Interviewer: The target is the UBC core domain of Arabidopsis thaliana ubiquitin-conjugating enzyme E2 32.

Target sequence: PAVKRILQEVKEMQANPSDDFMSLPLEENIFEWQFAIRGPGDTEFEGGIYHGRIQLPADYPFKPPSFMLLTPNGRFETNTKICLSISNYHPEHWQPSWSVRTALVALIAFMPTSPNGALGSVDYPKDERRTLAIKSRETPPKYGSPERQKIIDEIH

Starting minibinder: SRDEERDRIVLEELDPLFFLLAPEAEKPRPNPEDVRAIAKFILRYARKLKNPELIRRFLRKVRRLARKHPRLRRIFERFMRRIRRIAREAEQ

Here is the predicted structure of the unmutated complex.
Amino acid sequence: PAVKRILQEVKEMQANPSDDFMSLPLEENIFEWQFAIRGPGDTEFEGGIYHGRIQLPADYPFKPPSFMLLTPNGRFETNTKICLSISNYHPEHWQPSWSVRTALVALIAFMPTSPNGALGSVDYPKDERRTLAIKSRETPPKYGSPERQKIIDEIH
Amino acid sequence: SRDEERDRIVLEELDPLFFLLAPEAEKPRPNPEDVRAIAKFILRYARKLKNPELIRRFLRKVRRLARKHPRLRRIFERFMRRIRRIAREAEQ
């Protein structure tokens, strides 16, 4: 059931591309997805391109995904699970009708909120976040896997 | 139609955003800047909707949330006015 749902989501995302994000699973592990998001407009993140990973649980979609960013951004610690009210930190809020697509939109919406000392958050000043947003467009992250790098480069 | 499919997708994407907005508004001391940031993103996203009746359905959902949080009344009233404007523009 999880595999069938994941493959349905892949087809839907390919048929309905977004200007705000792109994401694809790895062929060798469809429970791990690479993504990129554009920073929300009218914020210090505007124009930034931020890469990250999604890990889907084995009982997806009945349990929420977890997220992390790989690109330095000044809001979230890299390589660290993001505390989001619809992520695995708050599984009671997750609805199985939601998807990778809708969760990525929620992550973008969440970026400009206050960290409030939450685990996995950093509190860089807005001018440093602005500098990181500009820098994120220049150099995509590098990974050892050609498949992951291909996804990253296509998104970039 | 393709417009109907696009609107369905956008409405699905808007749904979890309310579950971000509500917990921020429900805090004992809500941070109005966080509520404003999420609401601003939702407003940008709602502009993708083409069907004015779906925009009005969305507005009713926002109104229901706003009634729960009277201390944030000014933010929600401003937000709702903007959504109503988007609905009127979609009718033209």

Designer: All structures and binding effects here are computed estimates that only experiments could confirm.

Interviewer: The first step changes the binder's N to Q at position 31, R to Q at 44 and K to H at 48. Does that make it a weaker binder?

Designer: Yes, it is predicted to be weaker. In the binder's loop, Q31 loses the hydrogen bond to target S114. On helix 2, position 44 leaves target G41, and position 48 loses its salt bridge to target D20. Any of these losses could contribute. The start remains the parent, the design on which changes are made.

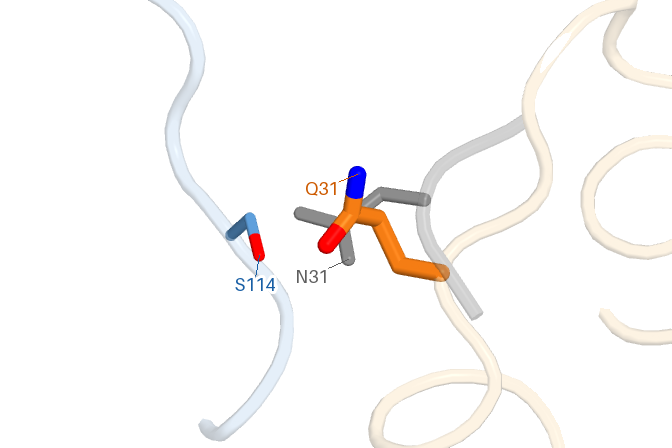
N to Q at binder position 31 near target S114, with the old side chain gray, the new one orange and target residues blue. The close-ups each come from a single predicted structure, whose polar contacts are dashed; the text counts only contacts that most of the models share.

Interviewer: I'm considering ordering I to T at position 9, D to M at 15 and F to S at 19. Does that bind better or worse than the parent?

Designer: Neither, predicted binding is about the same, so the parent stays. On helix 1, T9 keeps target R101 but leaves N16, and M15 loses the hydrogen bond to target W98. Binder S19 still touches target W98 but gives up S85 and Q95. These losses seem tolerable together.

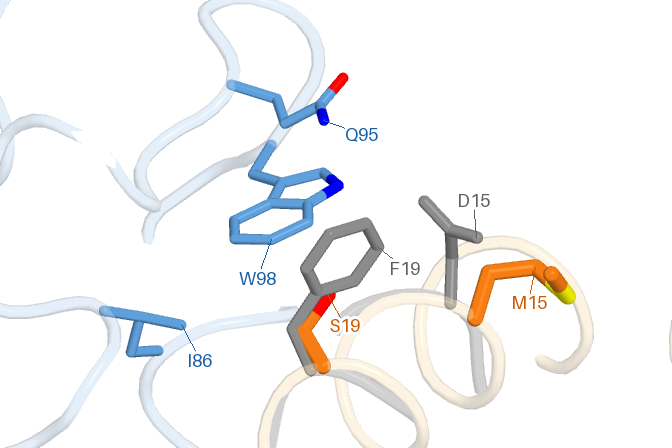
F to S at binder position 19 and D to M at 15, with target I86, Q95 and W98.

Interviewer: Does E to V at position 13 disrupt association with the target?

Designer: Yes, modelled association is weakened. Valine still lies against target R101 and V105 but cannot form the glutamate's salt bridge with R101. That charge pair probably matters, since new polar contacts on binder helix 2 do not make up for it.

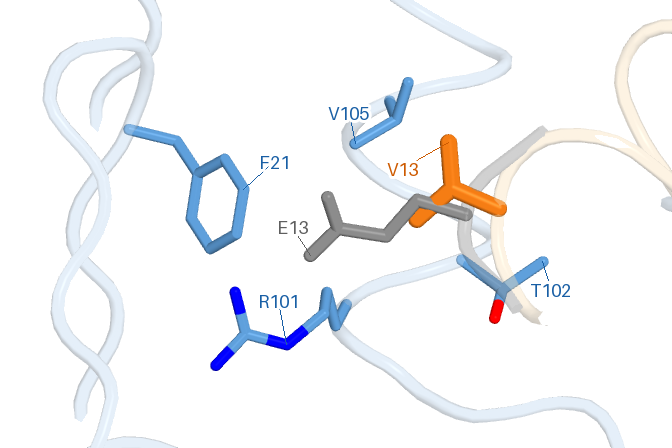
E to V at binder position 13, with target R101, T102 and V105.

Interviewer: After D to Y at position 34, how well does it bind?

Designer: Less well than before, by prediction. Binder D34 hydrogen-bonds to both the backbone and side chain of target S114. Tyrosine rests against target P112, T113 and S114 but makes neither bond, suggesting that this loop prefers a short hydrogen-bond acceptor to a bulky ring.

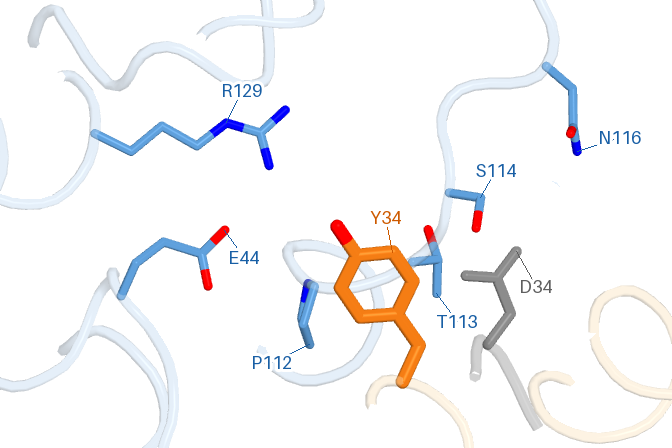
D to Y at binder position 34, with target P112, T113 and S114.

Interviewer: Do E to T at position 12, D to H at 15 and P to W at 16 weaken binding?

Designer: No, computed binding is essentially unchanged. Binder W16 keeps the proline's contacts with target W98 and T102 and adds Q95 and S97. Meanwhile, position 12 loses its salt bridge to target R101, and position 15 its hydrogen bond to target W98. Gains and losses may cancel, and the parent stays.

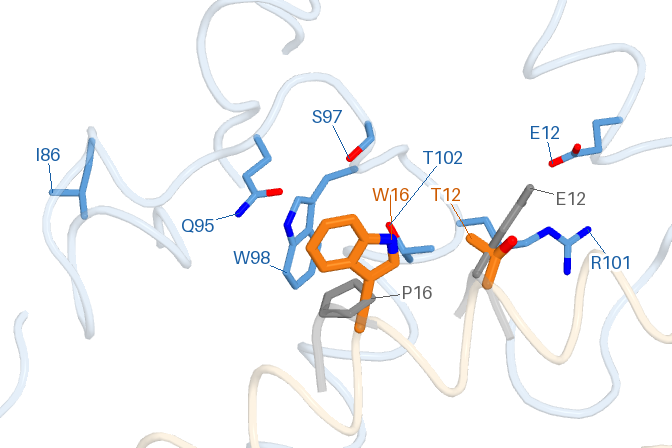
P to W at binder position 16 and E to T at 12, with target Q95, S97, W98, R101 and T102.

Interviewer: If I order R to N at position 44, should I expect better or worse binding?

Designer: Neither, the prediction is about the same. Arginine touches target G41, whereas the shorter asparagine only grazes target D42. The G41 contact seems to contribute little.

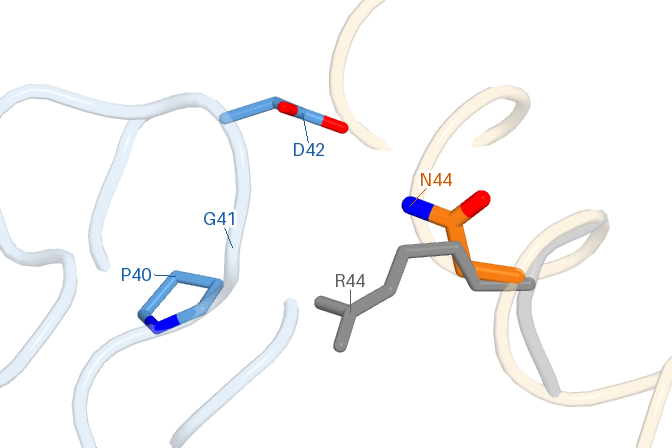
R to N at binder position 44, with target P40, G41 and D42.

Interviewer: Do I to W at position 9, F to L at 19 and Y to N at 45 disrupt association?

Designer: Yes, predicted association is badly disrupted. Binder W9 adds contact with target E12 and a hydrogen bond to target N16. However, L19 loses the backbone hydrogen bond to target S85, and N45 no longer covers target V105. Bulk at 9 or lost hydrophobic contact at 45 could be responsible, but this step cannot separate them.

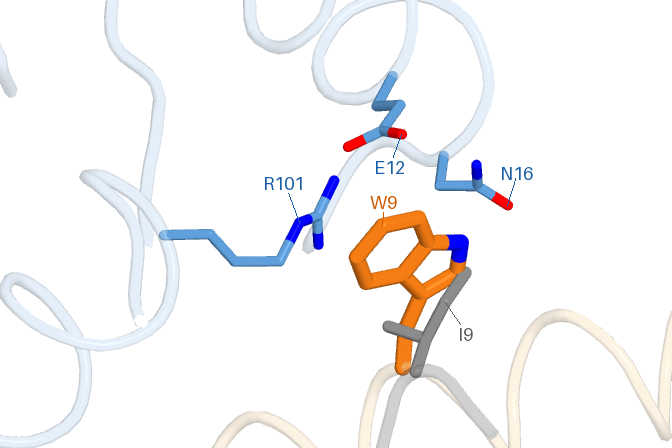
I to W at binder position 9, with target E12, N16 and R101.

Interviewer: After E to T at position 12 alone, how well does it bind?

Designer: It is expected to bind about as well as before. Threonine gives up the salt bridge with target R101 but also removes a negative charge close to the target's own E12. The two effects may offset each other.

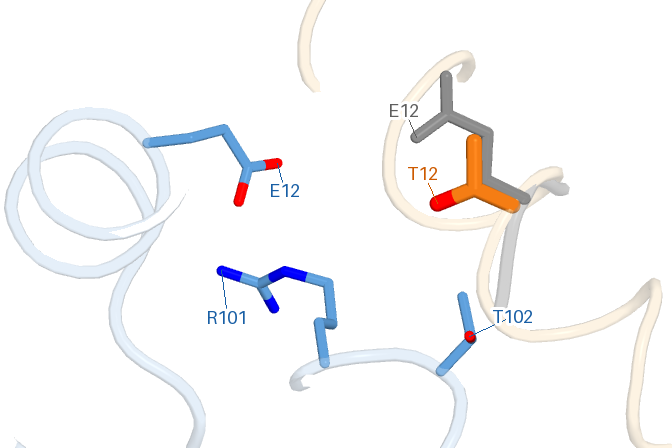
E to T at binder position 12, with target E12, R101 and T102.

Interviewer: Do E to Q at position 13, L to M at 20 and A to Y at 37 make a weaker binder?

Designer: Yes, weaker in the prediction. Binder M20 trades target L84 for A109, and Y37 gains contact around target P40 and P112. Neutral Q13 loses the salt bridge to target R101, as valine did, making it a plausible cause, though it is not isolated here.

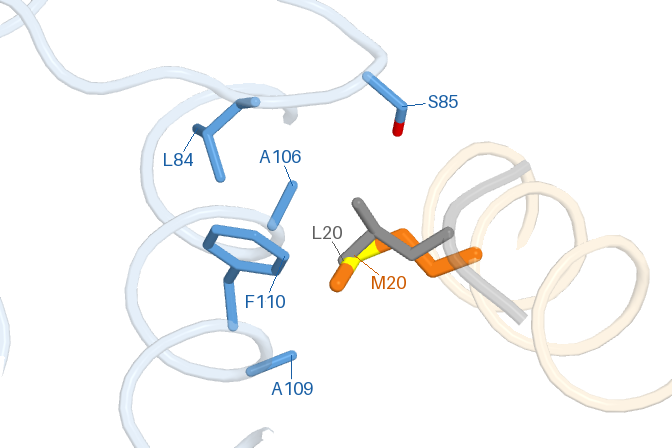
L to M at binder position 20, with target L84, A106, A109 and F110.

Interviewer: Suppose I order F to Y at position 19, N to T at 31 and K to Y at 48. Better or worse?

Designer: Neither, modelled binding is about the same. Binder Y19 stays against target W98 and hydrogen-bonds to target H93, while binder K27 gains a salt bridge to target E92. These may compensate for position 31 losing target S114 and position 48 losing target D20.

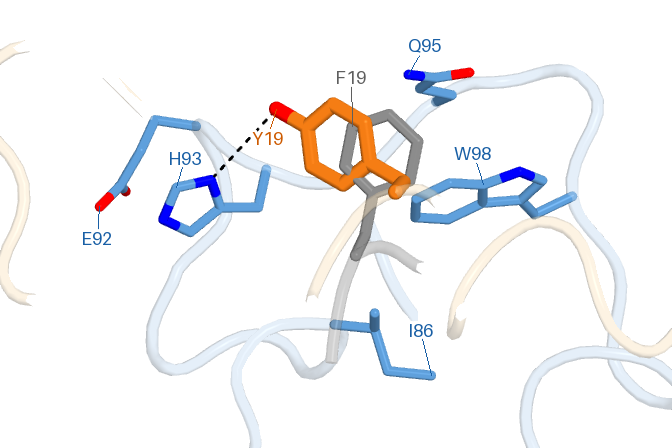
F to Y at binder position 19, with target H93, Q95 and W98.

Interviewer: Do I to W at position 9, D to L at 15 and L to M at 17 disrupt association?

Designer: Yes, severely, according to the prediction. Binder W9 again adds contact with target E12, L15 loses the hydrogen bond to target W98, and M17 keeps target V105 but leaves A106. Both large drops so far share W9, which casts suspicion on a big ring there without proving it responsible.

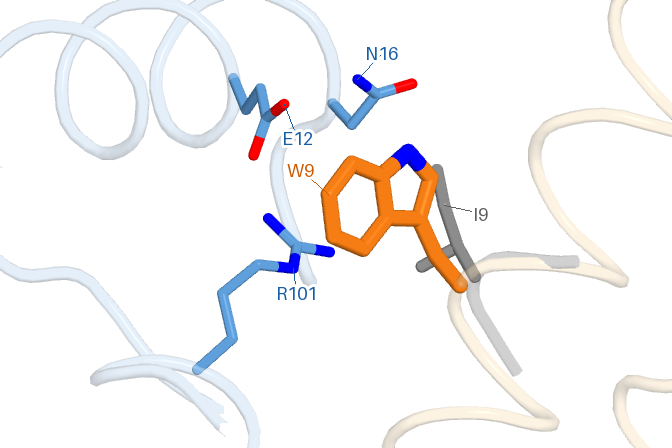
I to W at binder position 9, beside target E12, N16 and R101.

Interviewer: After E to Q at position 12, how well does it bind?

Designer: Less well than the parent, which is still the start, in this prediction. Glutamine loses the salt bridge to target R101 and only brushes target T102. Threonine lost that bridge without a penalty, so the contacts do not explain the difference.

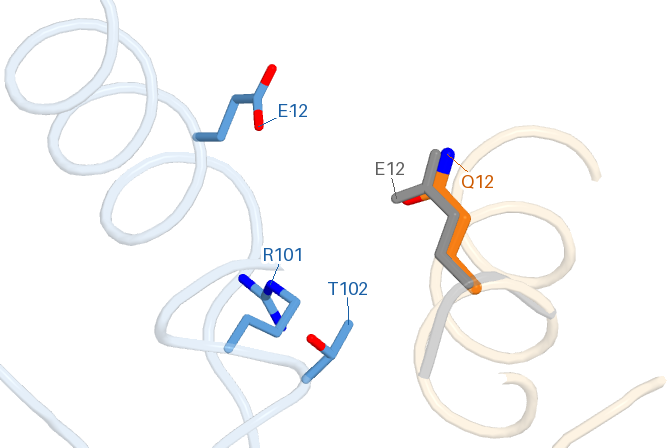
E to Q at binder position 12, with target E12, R101 and T102.

Interviewer: Does L to Q at position 20 make it a weaker binder?

Designer: No, it is predicted to be stronger, and this becomes the parent. Leucine touches target L84, A106 and F110, while glutamine keeps only F110. A polar side chain may suit this spot, but the contacts alone do not account for the gain.

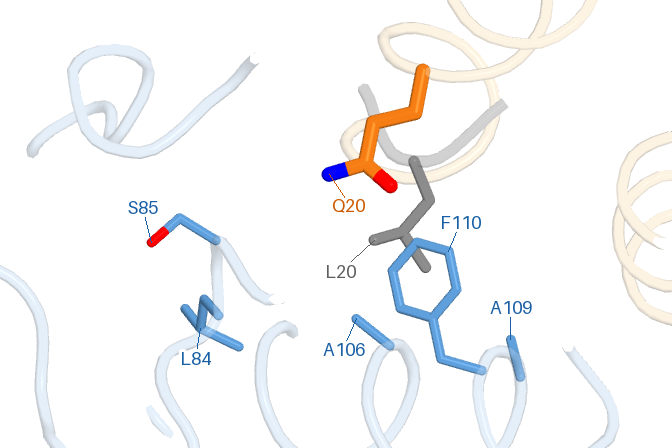
L to Q at binder position 20, with target L84, A106 and F110.

Interviewer: I'm weighing Q back to L at position 20, with E to A at 24 and K to R at 40. Is that better or worse than the new parent?

Designer: Neither, computed binding is about the same, so Q20 stays. Binder A24 and R40 lose hydrogen bonds to target S87 and the backbone of target D42, respectively. L20 and A24 both meet target Y89, and L20 also reaches target H93, which may offset those losses.

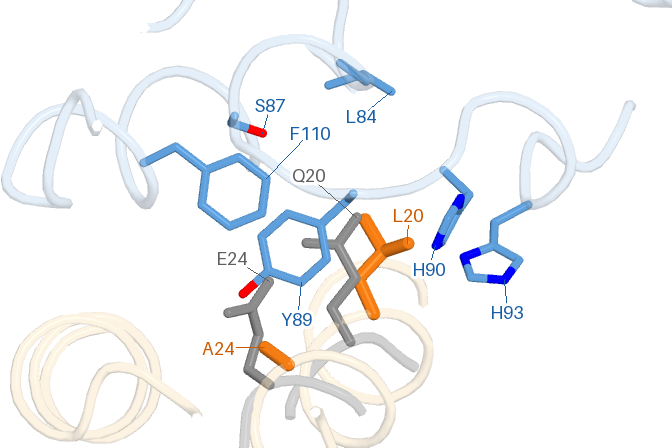
Q to L at binder position 20 and E to A at 24, with target S87, Y89, H93 and F110.

Interviewer: Does P to M at position 16 disrupt association?

Designer: No, association is predicted to improve, and M16 joins Q20 in the parent. Methionine keeps target W98 and T102 and extends to I86 and A106. It may fit this largely hydrophobic patch better, and removing proline may steady helix 1. Tryptophan also replaced the proline, but it reached different residues and came with other changes.

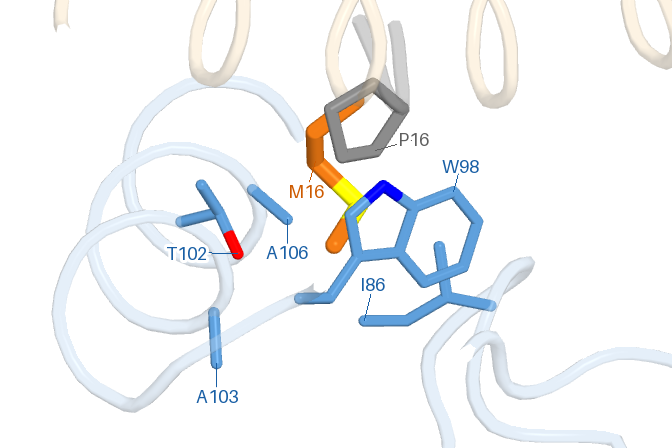
P to M at binder position 16, with target I86, W98, T102 and A106.

Interviewer: After M to V at position 16, Q to L at 20 and F to M at 41, how well does it bind?

Designer: About as well as before, by prediction, so the parent stays. Binder V16 loses target I86 and A106, and M41 loses target P40. In this parent, Q20 hydrogen-bonds to the backbone of target A106, and leucine exchanges that bond for contact with target F110. It is unclear why these losses cost so little.

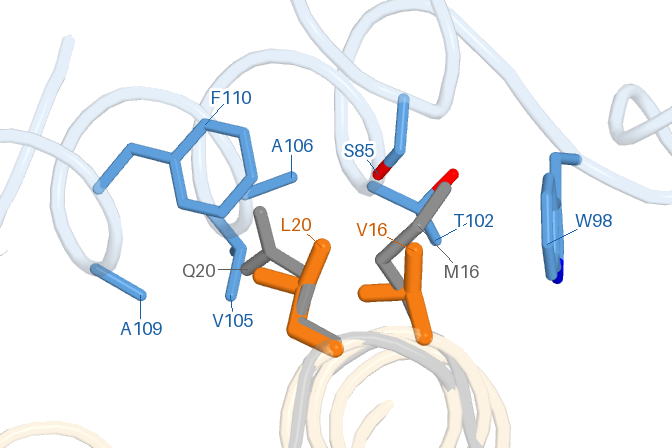
M to V at binder position 16 and Q to L at 20, with target W98, T102, A106 and F110.

Interviewer: Do M to V at position 16, P to M at 23 and R to K at 73 weaken binding?

Designer: No, predicted binding is slightly stronger, and all three enter the parent. Here V16 touches the same target residues as methionine did. Binder M23 reaches target H93, where proline had no lasting contact, while position 73 stays off the interface. The new contact may help, but no single change can take the credit.

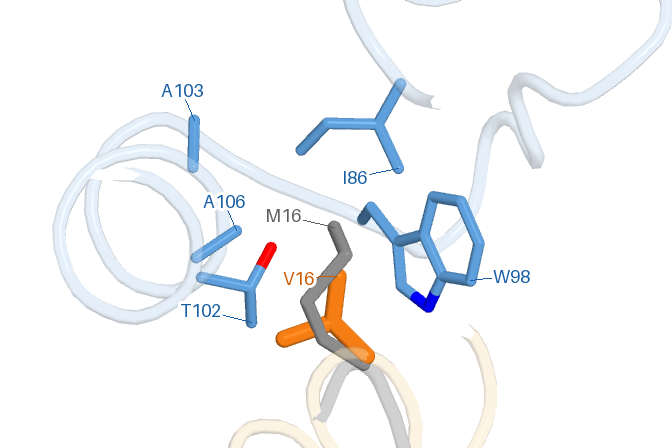
M to V at binder position 16, with target I86, W98, T102 and A106.

Interviewer: If I order F to L at position 41, does it bind better or worse?

Designer: Neither, it is expected to be about the same, and F41 stays. Leucine loses target P40 but keeps I108 and A109, so a smaller hydrophobic side chain appears sufficient.

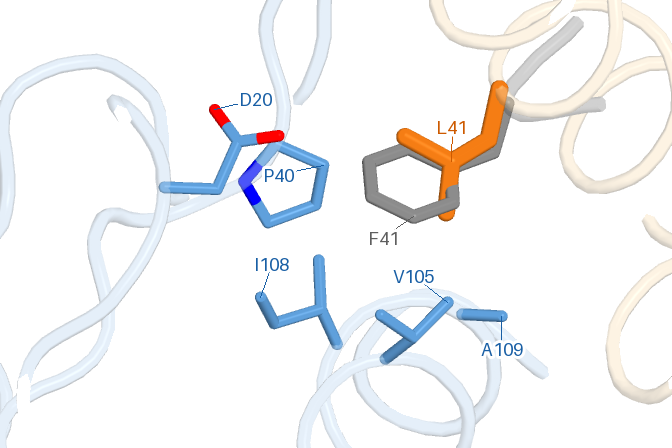
F to L at binder position 41, with target P40, I108 and A109.

Interviewer: Which design is best overall?

Designer: The one with P to V at position 16, L to Q at 20, P to M at 23 and R to K at 73. It is predicted to bind far better than the start, and its interface is modelled with confidence.

Final sequence: SRDEERDRIVLEELDVLFFQLAMEAEKPRPNPEDVRAIAKFILRYARKLKNPELIRRFLRKVRRLARKHPRLKRIFERFMRRIRRIAREAEQ

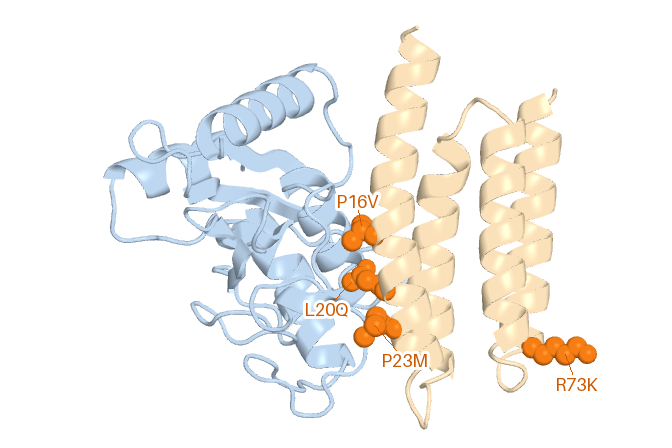
The whole final complex, with the target pale blue, the binder pale orange and side chains that differ from the start as orange spheres.

Interviewer: What does this target want from a binder?

Designer: The predictions favor hydrophobic contact flanked by well-placed polar groups. On binder helix 1, that means glutamate at 13 to pair with target R101, and methionine or valine at 16 against the patch around target W98 and T102. Glutamine is favored at 20, where it can bond to the backbone of target A106, although leucine keeps pace in some combinations. Methionine at 23 may add a little against target H93.

On helix 2, they favor aspartate at 34 to hydrogen-bond with target S114, and accept phenylalanine or a smaller hydrophobic residue at 41 against target I108 and A109. Binder positions 15, 19 and 44 appear more forgiving.

They argue against removing the charge at binder position 13, putting tyrosine at 34 or using glutamine at 12. Tryptophan at 9 and asparagine at 45 are also best avoided, though that evidence comes only from combined changes.